Editing an antibody Fv against a STAS domain-containing protein

The target was a STAS domain-containing protein from Euryarchaeota: MDIPILKIENFLVVTIQAEMSDDEVLKLQEDILSRIKEVSASGLIIDITALDVVDSFMGRTLSNIANTADLLGAKTVVVGIRPAVALTLVELGIRIKWNLNTALNLEKGIEMLKRRIGT

The starting Fv, with VH and VL each numbered sequentially: VH: QVQLVQSGAEVKKPGASVKVSCKASGYTSKSASMHWVRQAPGQGLEWMGRIEPGSGKTKYAPRLQDRVTMTRDTSTSTVYMELSSLRSEDTAVYYCARSKRRSIIYWGQGTTVTVSS VL: DVVMTQSPLSLPVTLGQPASISCKSSQSVLYFNTFIFLNWFQQRPGQSPRRLIYEASNRDSGVPDRFSGSGSGTDFTLKISRVEAEDVGVYYCMQSKQLPFTFGQGTRLEIK

The two are predicted to dock like this:
């Protein structure tokens, strides 16, 4: 099942599902990047509220989406990070050197993108 | 530990079909893919296709796509591979295998299918 | 399809000596600079294949540390630092970057 990619103003919004297969995750990554190019999106919001746990595969995927989107001119914000996930992301970030911007929720993520988020 | 148990050996005539089952026991994920890989006697490994048990979505190797069908029964955690229009060169050991993170990690014991007149 | 080419196809080795197996892919198995979808399997006589290495260099649980994998892009190597009798079998590399997944021809390791 294809994961919907919503457009709000010049931003794309995507929600990560709790039970995505590895192939679905990689397909979604490809679809997000293609859509950024197609509509010249200036920002990307990835909502992970549905995730209770993040492993290194998902963490590396999120980082790659953010870095590649940046090269295409779109700044990425990850929202909906649960406390247990936040601890895991910090641990993974230390080992993988993540460059992810985060916000509490969709509203705050949009506010951050409108202020032209830096590194 | 995930364990994959396959149905028993089959002897078939050319032109017939064979259906091999693979039951997963232990912990299973609805999002993990089940693959089928075959090995002709004294030969290497050939990927045949995969099925996502949760969605039922399939992908088949182009060489086999007109003869192979994969299905699943989610209530019994079982996947099936059916190969039709059998030829002598389809004689092989057929493995089911489960992937994790785009890598095959758990393998069934194999099912010998012999196609002879 | 991505073609995986192994060398040598037959590898007689003296017990206790090192062994090295090459695997070359017809195109890169690196996915977005993030994942190296290159795997190594061991198939002992009469048994199902067993994964040894994933993402080119990561040993699977329970795999002895005498096995190591290396390489990048299109060129990959599996090394056994000291071959033991239990290492007899056929070794396969496999790419899982794209469908269909494809295997090398296999390298038969024997004690001479």
């Amino acid at each position: 099942m294809d994961i919907p990619i919503l457009k709000i103003e010049n931003f794309l919004v995507v929600t990560i599902q709790a039970e995505m297969s590895d192939d679905e995750v990689l397909k979604l990554q490809e679809d997000i990047l293609s859509r950024i190019k197609e509509v010249s999106a200036s920002g990307l919001i990835i909502d992970i509220t549905a995730l209770d746990v993040v492993d290194s595969f998902m963490g590396r995927t999120l980082s790659n989406i953010a870095n590649t989107a940046d090269l295409l001119g779109a700044k990425t914000v990850v929202v909906g990070i649960r406390p247990a996930v936040a601890l895991t992301l910090v641990e993974l970030g230390i080992r993988i050197k993540w460059n992810l911007n985060t916000a509490l929720n969709l509203e705050k993520g949009i506010e951050m993108l409108k202020r032209r988020i830096g590194t | 530990q995930v364990q994959l148990v396959q149905s028993g050996a089959e002897v078939k005539k050319p032109g017939a079909s064979v259906k091999v089952s693979c039951k997963a026991s232990g912990y299973t994920s609805k999002s993990a893919s089940m693959h089928w890989v075959r090995q002709a006697p004294g030969q290497g490994l050939e990927w045949m296709g995969r099925i996502e048990p949760g969605s039922g979505k399939t992908k088949y190797a182009p060489r086999l796509q007109d003869r192979v069908t994969m299905t699943r029964d989610t209530s019994t955690s079982t996947v099936y591979m059916e190969l039709s229009s059998l030829r002598s060169e389809d004689t092989a050991v057929y493995y089911c295998a489960r992937s994790k993170r785009r890598s095959i990690i758990y393998w069934g014991q194999g099912t010998t299918v012999t196609v002879s007149s | 399809d991505v073609v995986m080419t192994q060398s040598p196809l037959s590898l007689p080795v003296t017990l206790g000596q090192p062994a090295s197996i090459s695997c070359k892919s017809s195109q890169s198995v690196l996915y977005f600079n993030t994942f190296i979808f290159l795997n190594w399997f061991q198939q002992r006589p009469g048994q199902s294949p067993r994964r040894l290495i994933y993402e080119a260099s990561n040993r699977d649980s329970g795999v002895p540390d005498r096995f190591s994998g290396s390489g990048s892009g299109t060129d990959f190597t599996l090394k056994i630092s000291r071959v033991e009798a239990e290492d007899v079998g056929v070794y396969y590399c496999m790419q899982s970057k794209q469908l269909p997944f494809t295997f090398g021809q296999g390298t038969r390791l024997e004690i001479k």

All structures and outcomes here were computed from predicted interfaces, not measured.

Variant 1 combined VH Lys100Arg, VH Arg101Tyr and VL Thr34Ile. VH Lys100 grazed target Asp22, VH Arg101 salt-bridged target Asp55, and VL Thr34 hydrogen-bonded to target Asn64. With these edits in place, the binder appeared to match the parent sequence in predicted binding. VH Tyr101 and VL Ile34 traded those polar links for packing but kept backbone hydrogen bonds to target Asp22 and Arg60, respectively, which may explain the tolerance. The edits were not kept.

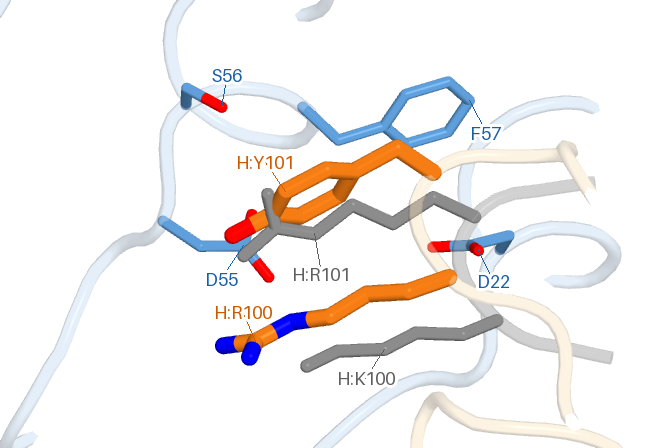
VH Arg101Tyr and Lys100Arg near target Asp22, Asp55 and Phe57, with old side chains gray, new ones orange and target residues blue. Dashes in these pictures mark polar contacts in a single prediction; some don't hold up in repeat predictions, and the text doesn't count them.

Variant 2 tried VH Met34Ile, VH Lys100Arg and VL Asn58Ile. Of the old residues, only VH Lys100 reached the target, brushing its Asp22. If these edits were made, the prediction ran, the Fv would bind about equally well. The arginine stayed peripheral and neither isoleucine made steady contact, so the changes probably lay too far out to matter. The parent sequence stayed.

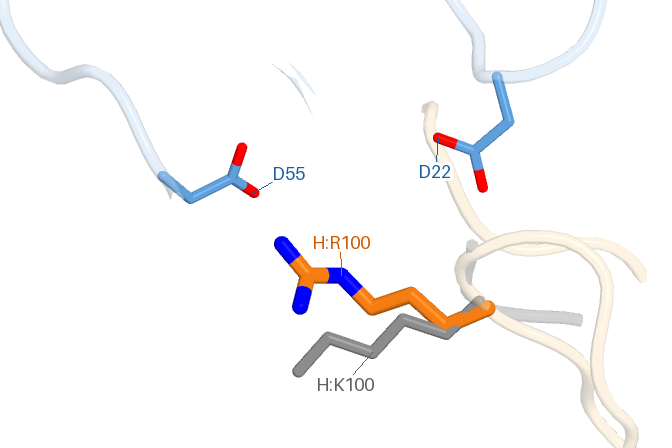
VH Lys100Arg beside target Asp22 and Asp55.

Variant 3 carried VH Glu52Thr, VL Phe35Gln and VL Phe37Met. VH Glu52 sat near target Asp23 and Glu24, while VL Phe35 lay against target Phe57 and Arg60, and VL Phe37 against target Leu26. These edits greatly weakened predicted affinity and were dropped. No reliable complex emerged. Losing both aromatic rings from a largely hydrophobic patch may have outweighed any relief of charge repulsion.

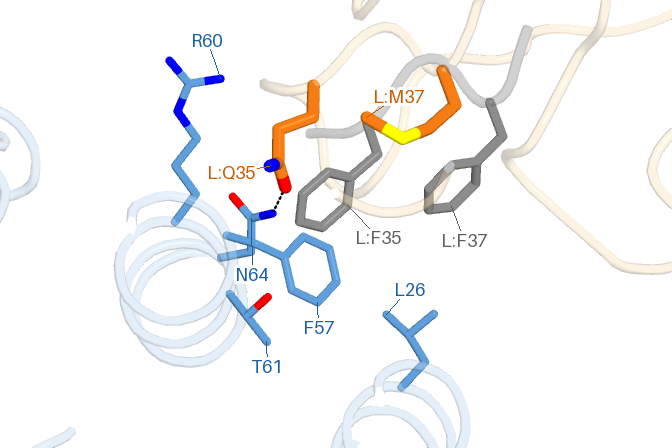
VL Phe35Gln and Phe37Met with target Leu26, Phe57 and Arg60.

Variant 4 paired VH Glu52Ile with VH Arg101His. The glutamate faced the like charges of target Asp23 and Glu24, and the arginine touched target Asp22, Asp55 and Phe57. Given these edits, the variant was expected to surpass the parent sequence in binding. VH Ile52 rested against target Ser21, while VH His101 kept all three partners, with a hydrogen bond replacing the salt bridge to Asp55. Removing an acid from acidic surroundings plausibly helped, though neither edit was tested alone. Both entered the parent sequence.

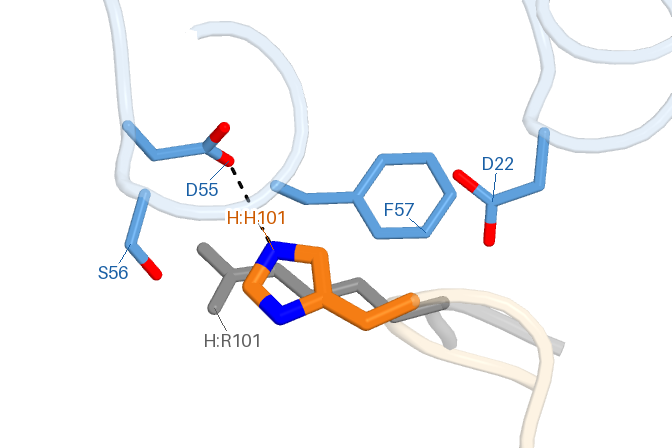
VH Arg101His with target Asp22, Asp55 and Phe57.

Variant 5 introduced VH Lys30Tyr and VL Phe35Leu. The lysine only skimmed target Glu19, whereas the phenylalanine leaned on target Phe57 and Arg60. With both in place, the binder appeared to fall far below the parent sequence in modelled binding. Its position on the target became uncertain, perhaps because leucine, although hydrophobic, lacks a ring's flat face. The new tyrosine could also have contributed, and neither edit was kept.

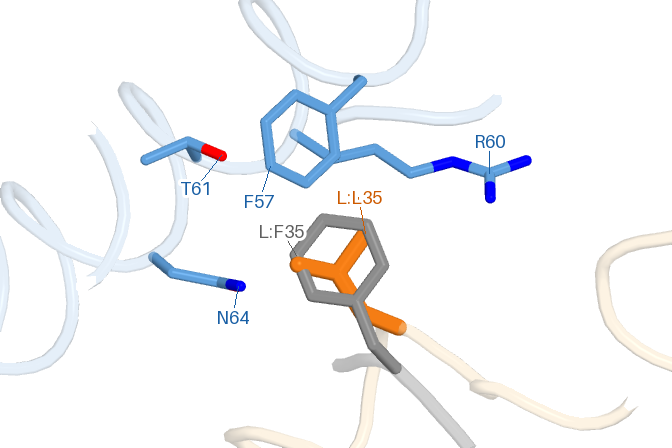
VL Phe35Leu near target Phe57, Arg60 and Thr61.

Variant 6 combined VH Arg102Val, VL Tyr31Phe and VL Phe32Gly. The arginine salt-bridged target Asp23, the tyrosine hydrogen-bonded to target Gln29 and Glu30, and the phenylalanine covered target Gln29, Leu33 and Asn64. If so edited, the Fv was predicted to bind far worse, and the parent sequence stood. The variant could not be placed reliably. It had shed a positive charge, a hydroxyl and a ring, any of which might have mattered.

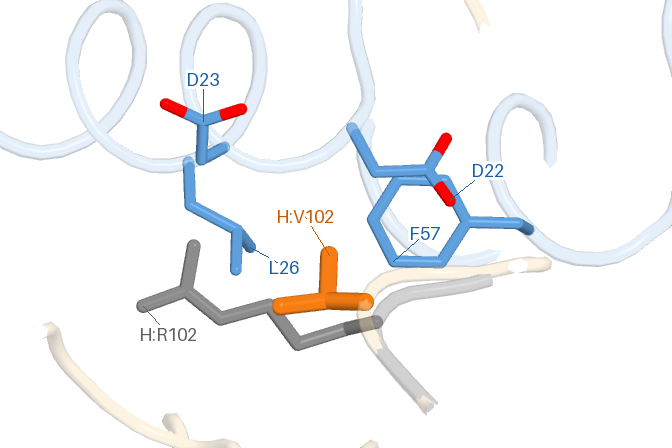
VH Arg102Val with target Asp22, Asp23 and Leu26.

Variant 7 tried VH Ser31Ile, VL Thr34Tyr and VL Phe37Val. The serine touched target Glu19 and Met20, the threonine hydrogen-bonded to target Arg60 and Asn64, and the phenylalanine met target Phe57. The trio sharply lowered computed affinity and was discarded. With no trustworthy binding geometry, the cause stayed open: the two larger side chains may have crowded the interface, or valine may have left a gap.

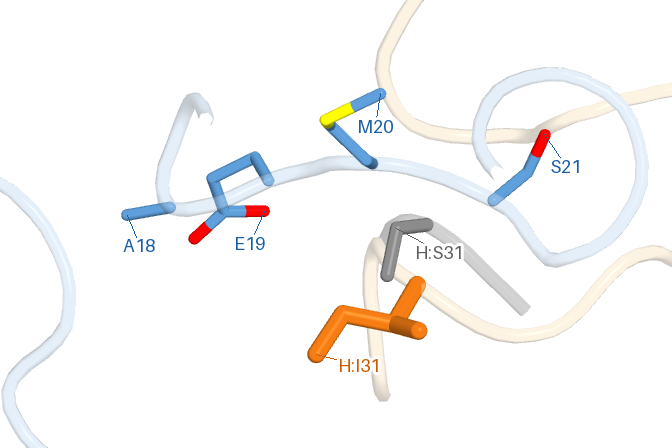
VH Ser31Ile, overlaid on the parent's pose, near target Glu19, Met20 and Ser21.

Variant 8 carried VH Ser31Asn, VH Pro53Thr and VL Leu99Tyr. The serine lay against target Glu19 and Met20, the proline had no lasting contact, and the leucine just reached target Asp23. Given these edits, the variant was expected to bind far better than the parent sequence. VH Asn31 hydrogen-bonded to target Glu24 and the backbone of Glu19, VL Tyr99 to target Asp23, and the unchanged VH Ser33 to target Asp22 and Asp23. Donors around these carboxylates likely helped, though VH Thr53, still out of contact, might have reshaped its loop. All three edits were carried forward.

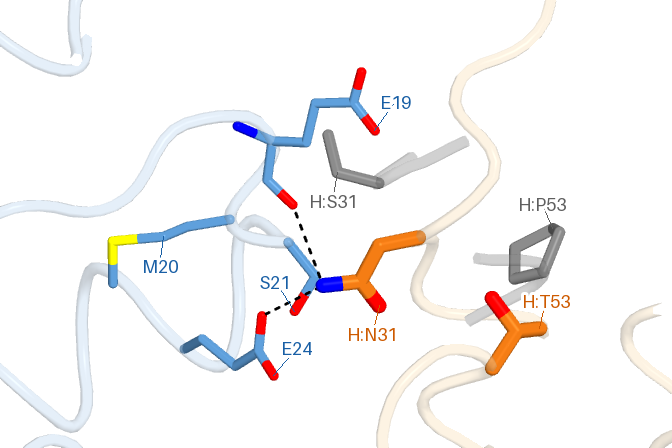
VH Ser31Asn and Pro53Thr with target Glu19, Ser21 and Glu24.

Variant 9 paired VH Ser103Glu with VL Phe32Thr. The serine brushed target Asp22, and the phenylalanine spanned target Gln29, Leu33, Asn64 and Thr68. With this pair in place, the binder appeared to trail the parent sequence badly in predicted binding. VL Thr32 offered only a hydrogen bond to target Gln29, VH Glu103 found no steady partner, and VH Ser33 lost its hydrogen bonds. Reduced packing and an extra acid near target Asp22 were both plausible causes. Neither edit stayed.

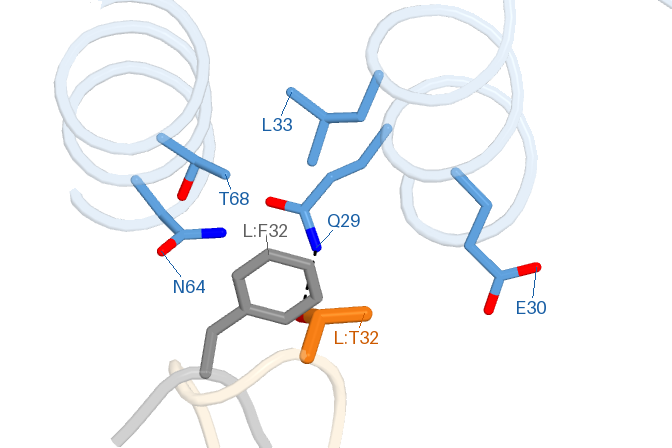
VL Phe32Thr with target Gln29, Leu33, Asn64 and Thr68.

Variant 10 introduced VH Ile52Tyr and VL Phe37Leu. The isoleucine now sat against target Asp23 and Glu24, and the phenylalanine against target Leu26 and Phe57. If both edits were made, binding was predicted to be far worse, so they were set aside. No dependable arrangement was found. Tyrosine may have been too bulky for its site, or leucine too small to stand in for the ring.

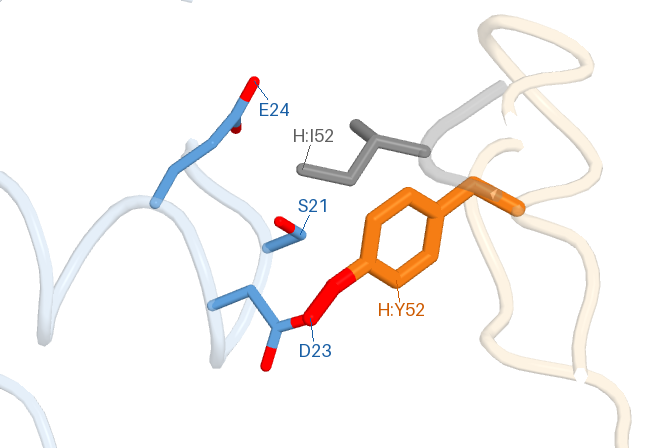
VH Ile52Tyr beside target Ser21, Asp23 and Glu24.

Variant 11 combined VH Ile52Glu with VH Lys100Arg. The isoleucine contacted target Asp23 and Glu24, and the lysine hardly reached target Asp22. These edits cut predicted affinity steeply and were rejected. VH Glu52 again put negative charge beside target Asp23, and the VH Ser33 hydrogen bonds disappeared. VH Arg100 remained marginal, as in the neutral variants 1 and 2, making repulsion the likelier explanation.

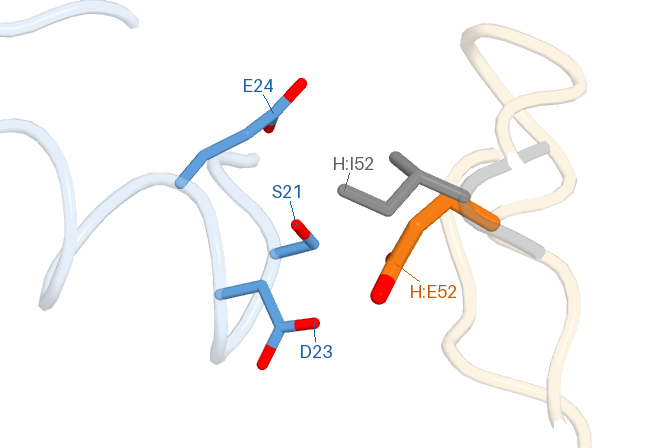
VH Ile52Glu beside target Ser21, Asp23 and Glu24.

Variant 12 tried VH Asn31Asp and VL Phe32Val. The asparagine hydrogen-bonded to target Glu19 and Glu24, and the phenylalanine covered the patch around target Leu33. Given these edits, the variant was expected to fall far short of the parent sequence in binding, and it was dropped. VH Asp31 lost those bonds and faced target Glu24 with a like charge, while VL Val32 merely grazed target Gln29 and Asn64. Repulsion and thinner packing may both have contributed.

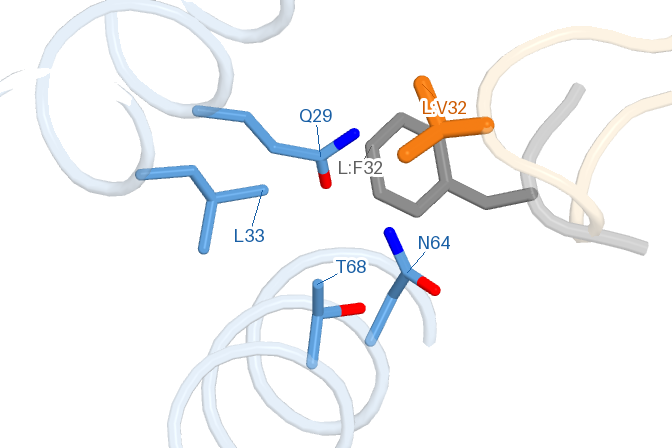
VL Phe32Val with target Gln29, Leu33, Asn64 and Thr68.

Variant 13 carried VH Ser33Lys, VL Phe32Gln and VL Tyr99Lys. The serine and tyrosine both hydrogen-bonded to target Asp23, and the phenylalanine lay on target Leu33 and its neighbors. With these in place, the binder appeared to underperform the parent sequence by a wide margin in computed binding. No convincing complex formed. Despite their complementary charge, the lysines may have fitted poorly, or the missing ring may have been enough. The parent sequence was retained.

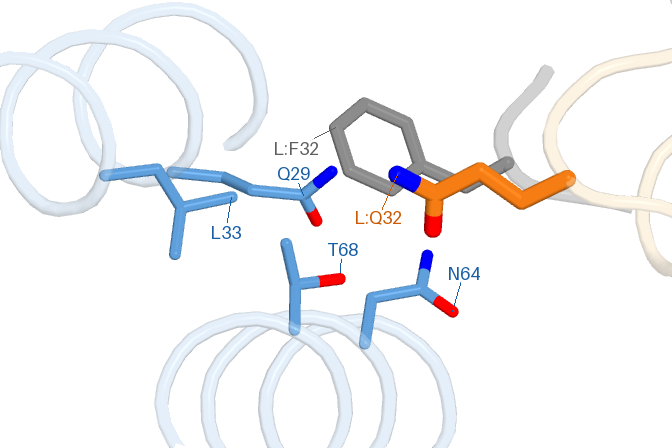
VL Phe32Gln, overlaid on the parent's pose, near target Gln29, Leu33 and Asn64.

Variant 14 paired VH Ser33Leu with VL Phe35Ser. VH Ser33 hydrogen-bonded to target Asp22 and Asp23, and VL Phe35 pressed against target Phe57 and Arg60. If edited this way, the Fv was predicted to bind much worse. VH Leu33 touched target Asp23 without hydrogen bonding, VL Ser35 had no stable contact, and VH Ile52 lost its packing. Both the polar and hydrophobic parts of the interface probably suffered, and the edits were dropped.

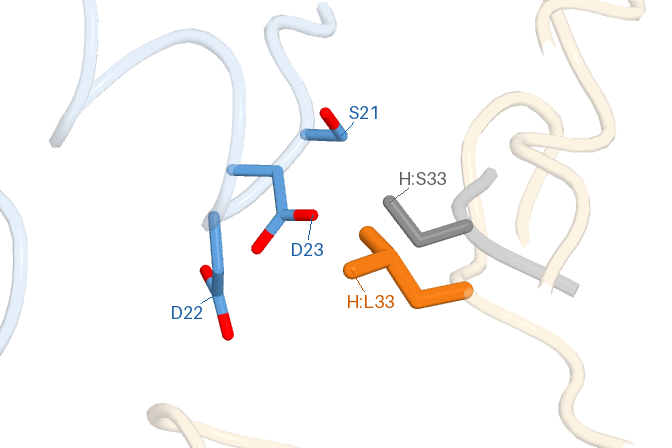
VH Ser33Leu with target Ser21, Asp22 and Asp23.

Variant 15 introduced VH Ser99His, VH Ser103Arg and VL Tyr99Arg. VH Ser99 hydrogen-bonded to target Asp22, which VH Ser103 lightly touched, and VL Tyr99 hydrogen-bonded to target Asp23. The combination greatly weakened modelled affinity and was not kept. Its binding mode was unresolved, but the larger replacements for the serines may have crowded target Asp22, offsetting any added attraction.

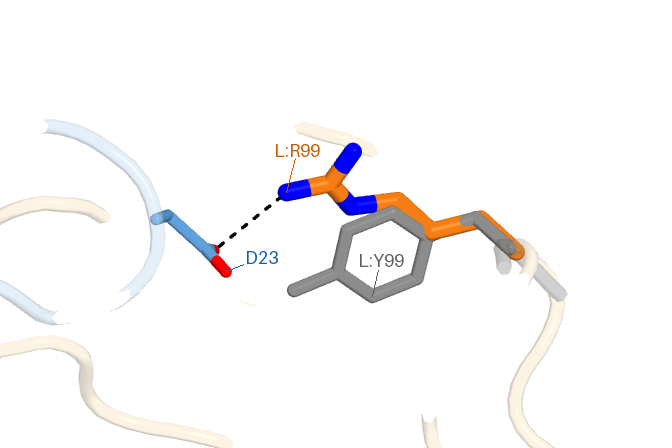
VL Tyr99Arg beside target Asp23.

The best design was variant 8, predicted to bind far better than the start, with a confidently modelled interface. It carried VH Ser31Asn, Glu52Ile, Pro53Thr and Arg101His, plus VL Leu99Tyr: VH: QVQLVQSGAEVKKPGASVKVSCKASGYTSKNASMHWVRQAPGQGLEWMGRIITGSGKTKYAPRLQDRVTMTRDTSTSTVYMELSSLRSEDTAVYYCARSKHRSIIYWGQGTTVTVSS VL: DVVMTQSPLSLPVTLGQPASISCKSSQSVLYFNTFIFLNWFQQRPGQSPRRLIYEASNRDSGVPDRFSGSGSGTDFTLKISRVEAEDVGVYYCMQSKQYPFTFGQGTRLEIK

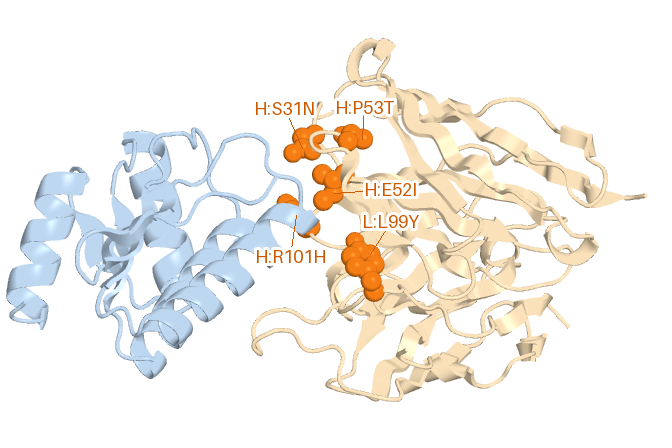
The final complex, with the target pale blue, the binder pale orange and side chains that differ from the start as orange spheres.

Around the target's acidic Asp22, Asp23 and Glu24, the predictions favored hydrogen-bond donors: VH Asn31, Ser33 and Ser99, and VL Tyr99. Beside them, VH Arg50 and Arg102 salt-bridged target Asp23, and VH position 52 suited an uncharged, medium-sized isoleucine. VH position 101 looked more permissive, since arginine, tyrosine and histidine all kept its backbone bond to target Asp22. Further salt bridges joined VH Lys57 to target Asp2 and VL Glu55 to target Arg60, though neither was tested.

Across the target's helical surface around Leu26, Leu33, Phe57 and Arg60, the predictions favored the aromatic rings of VL Tyr31, Phe32, Phe35 and Phe37. Every variant that replaced one of those phenylalanines fared far worse, although always alongside other edits. With the same caveat, the predictions argued against acids at VH positions 31, 52 and 103, and against replacing the serines near target Asp22 with bulky side chains, even positively charged ones.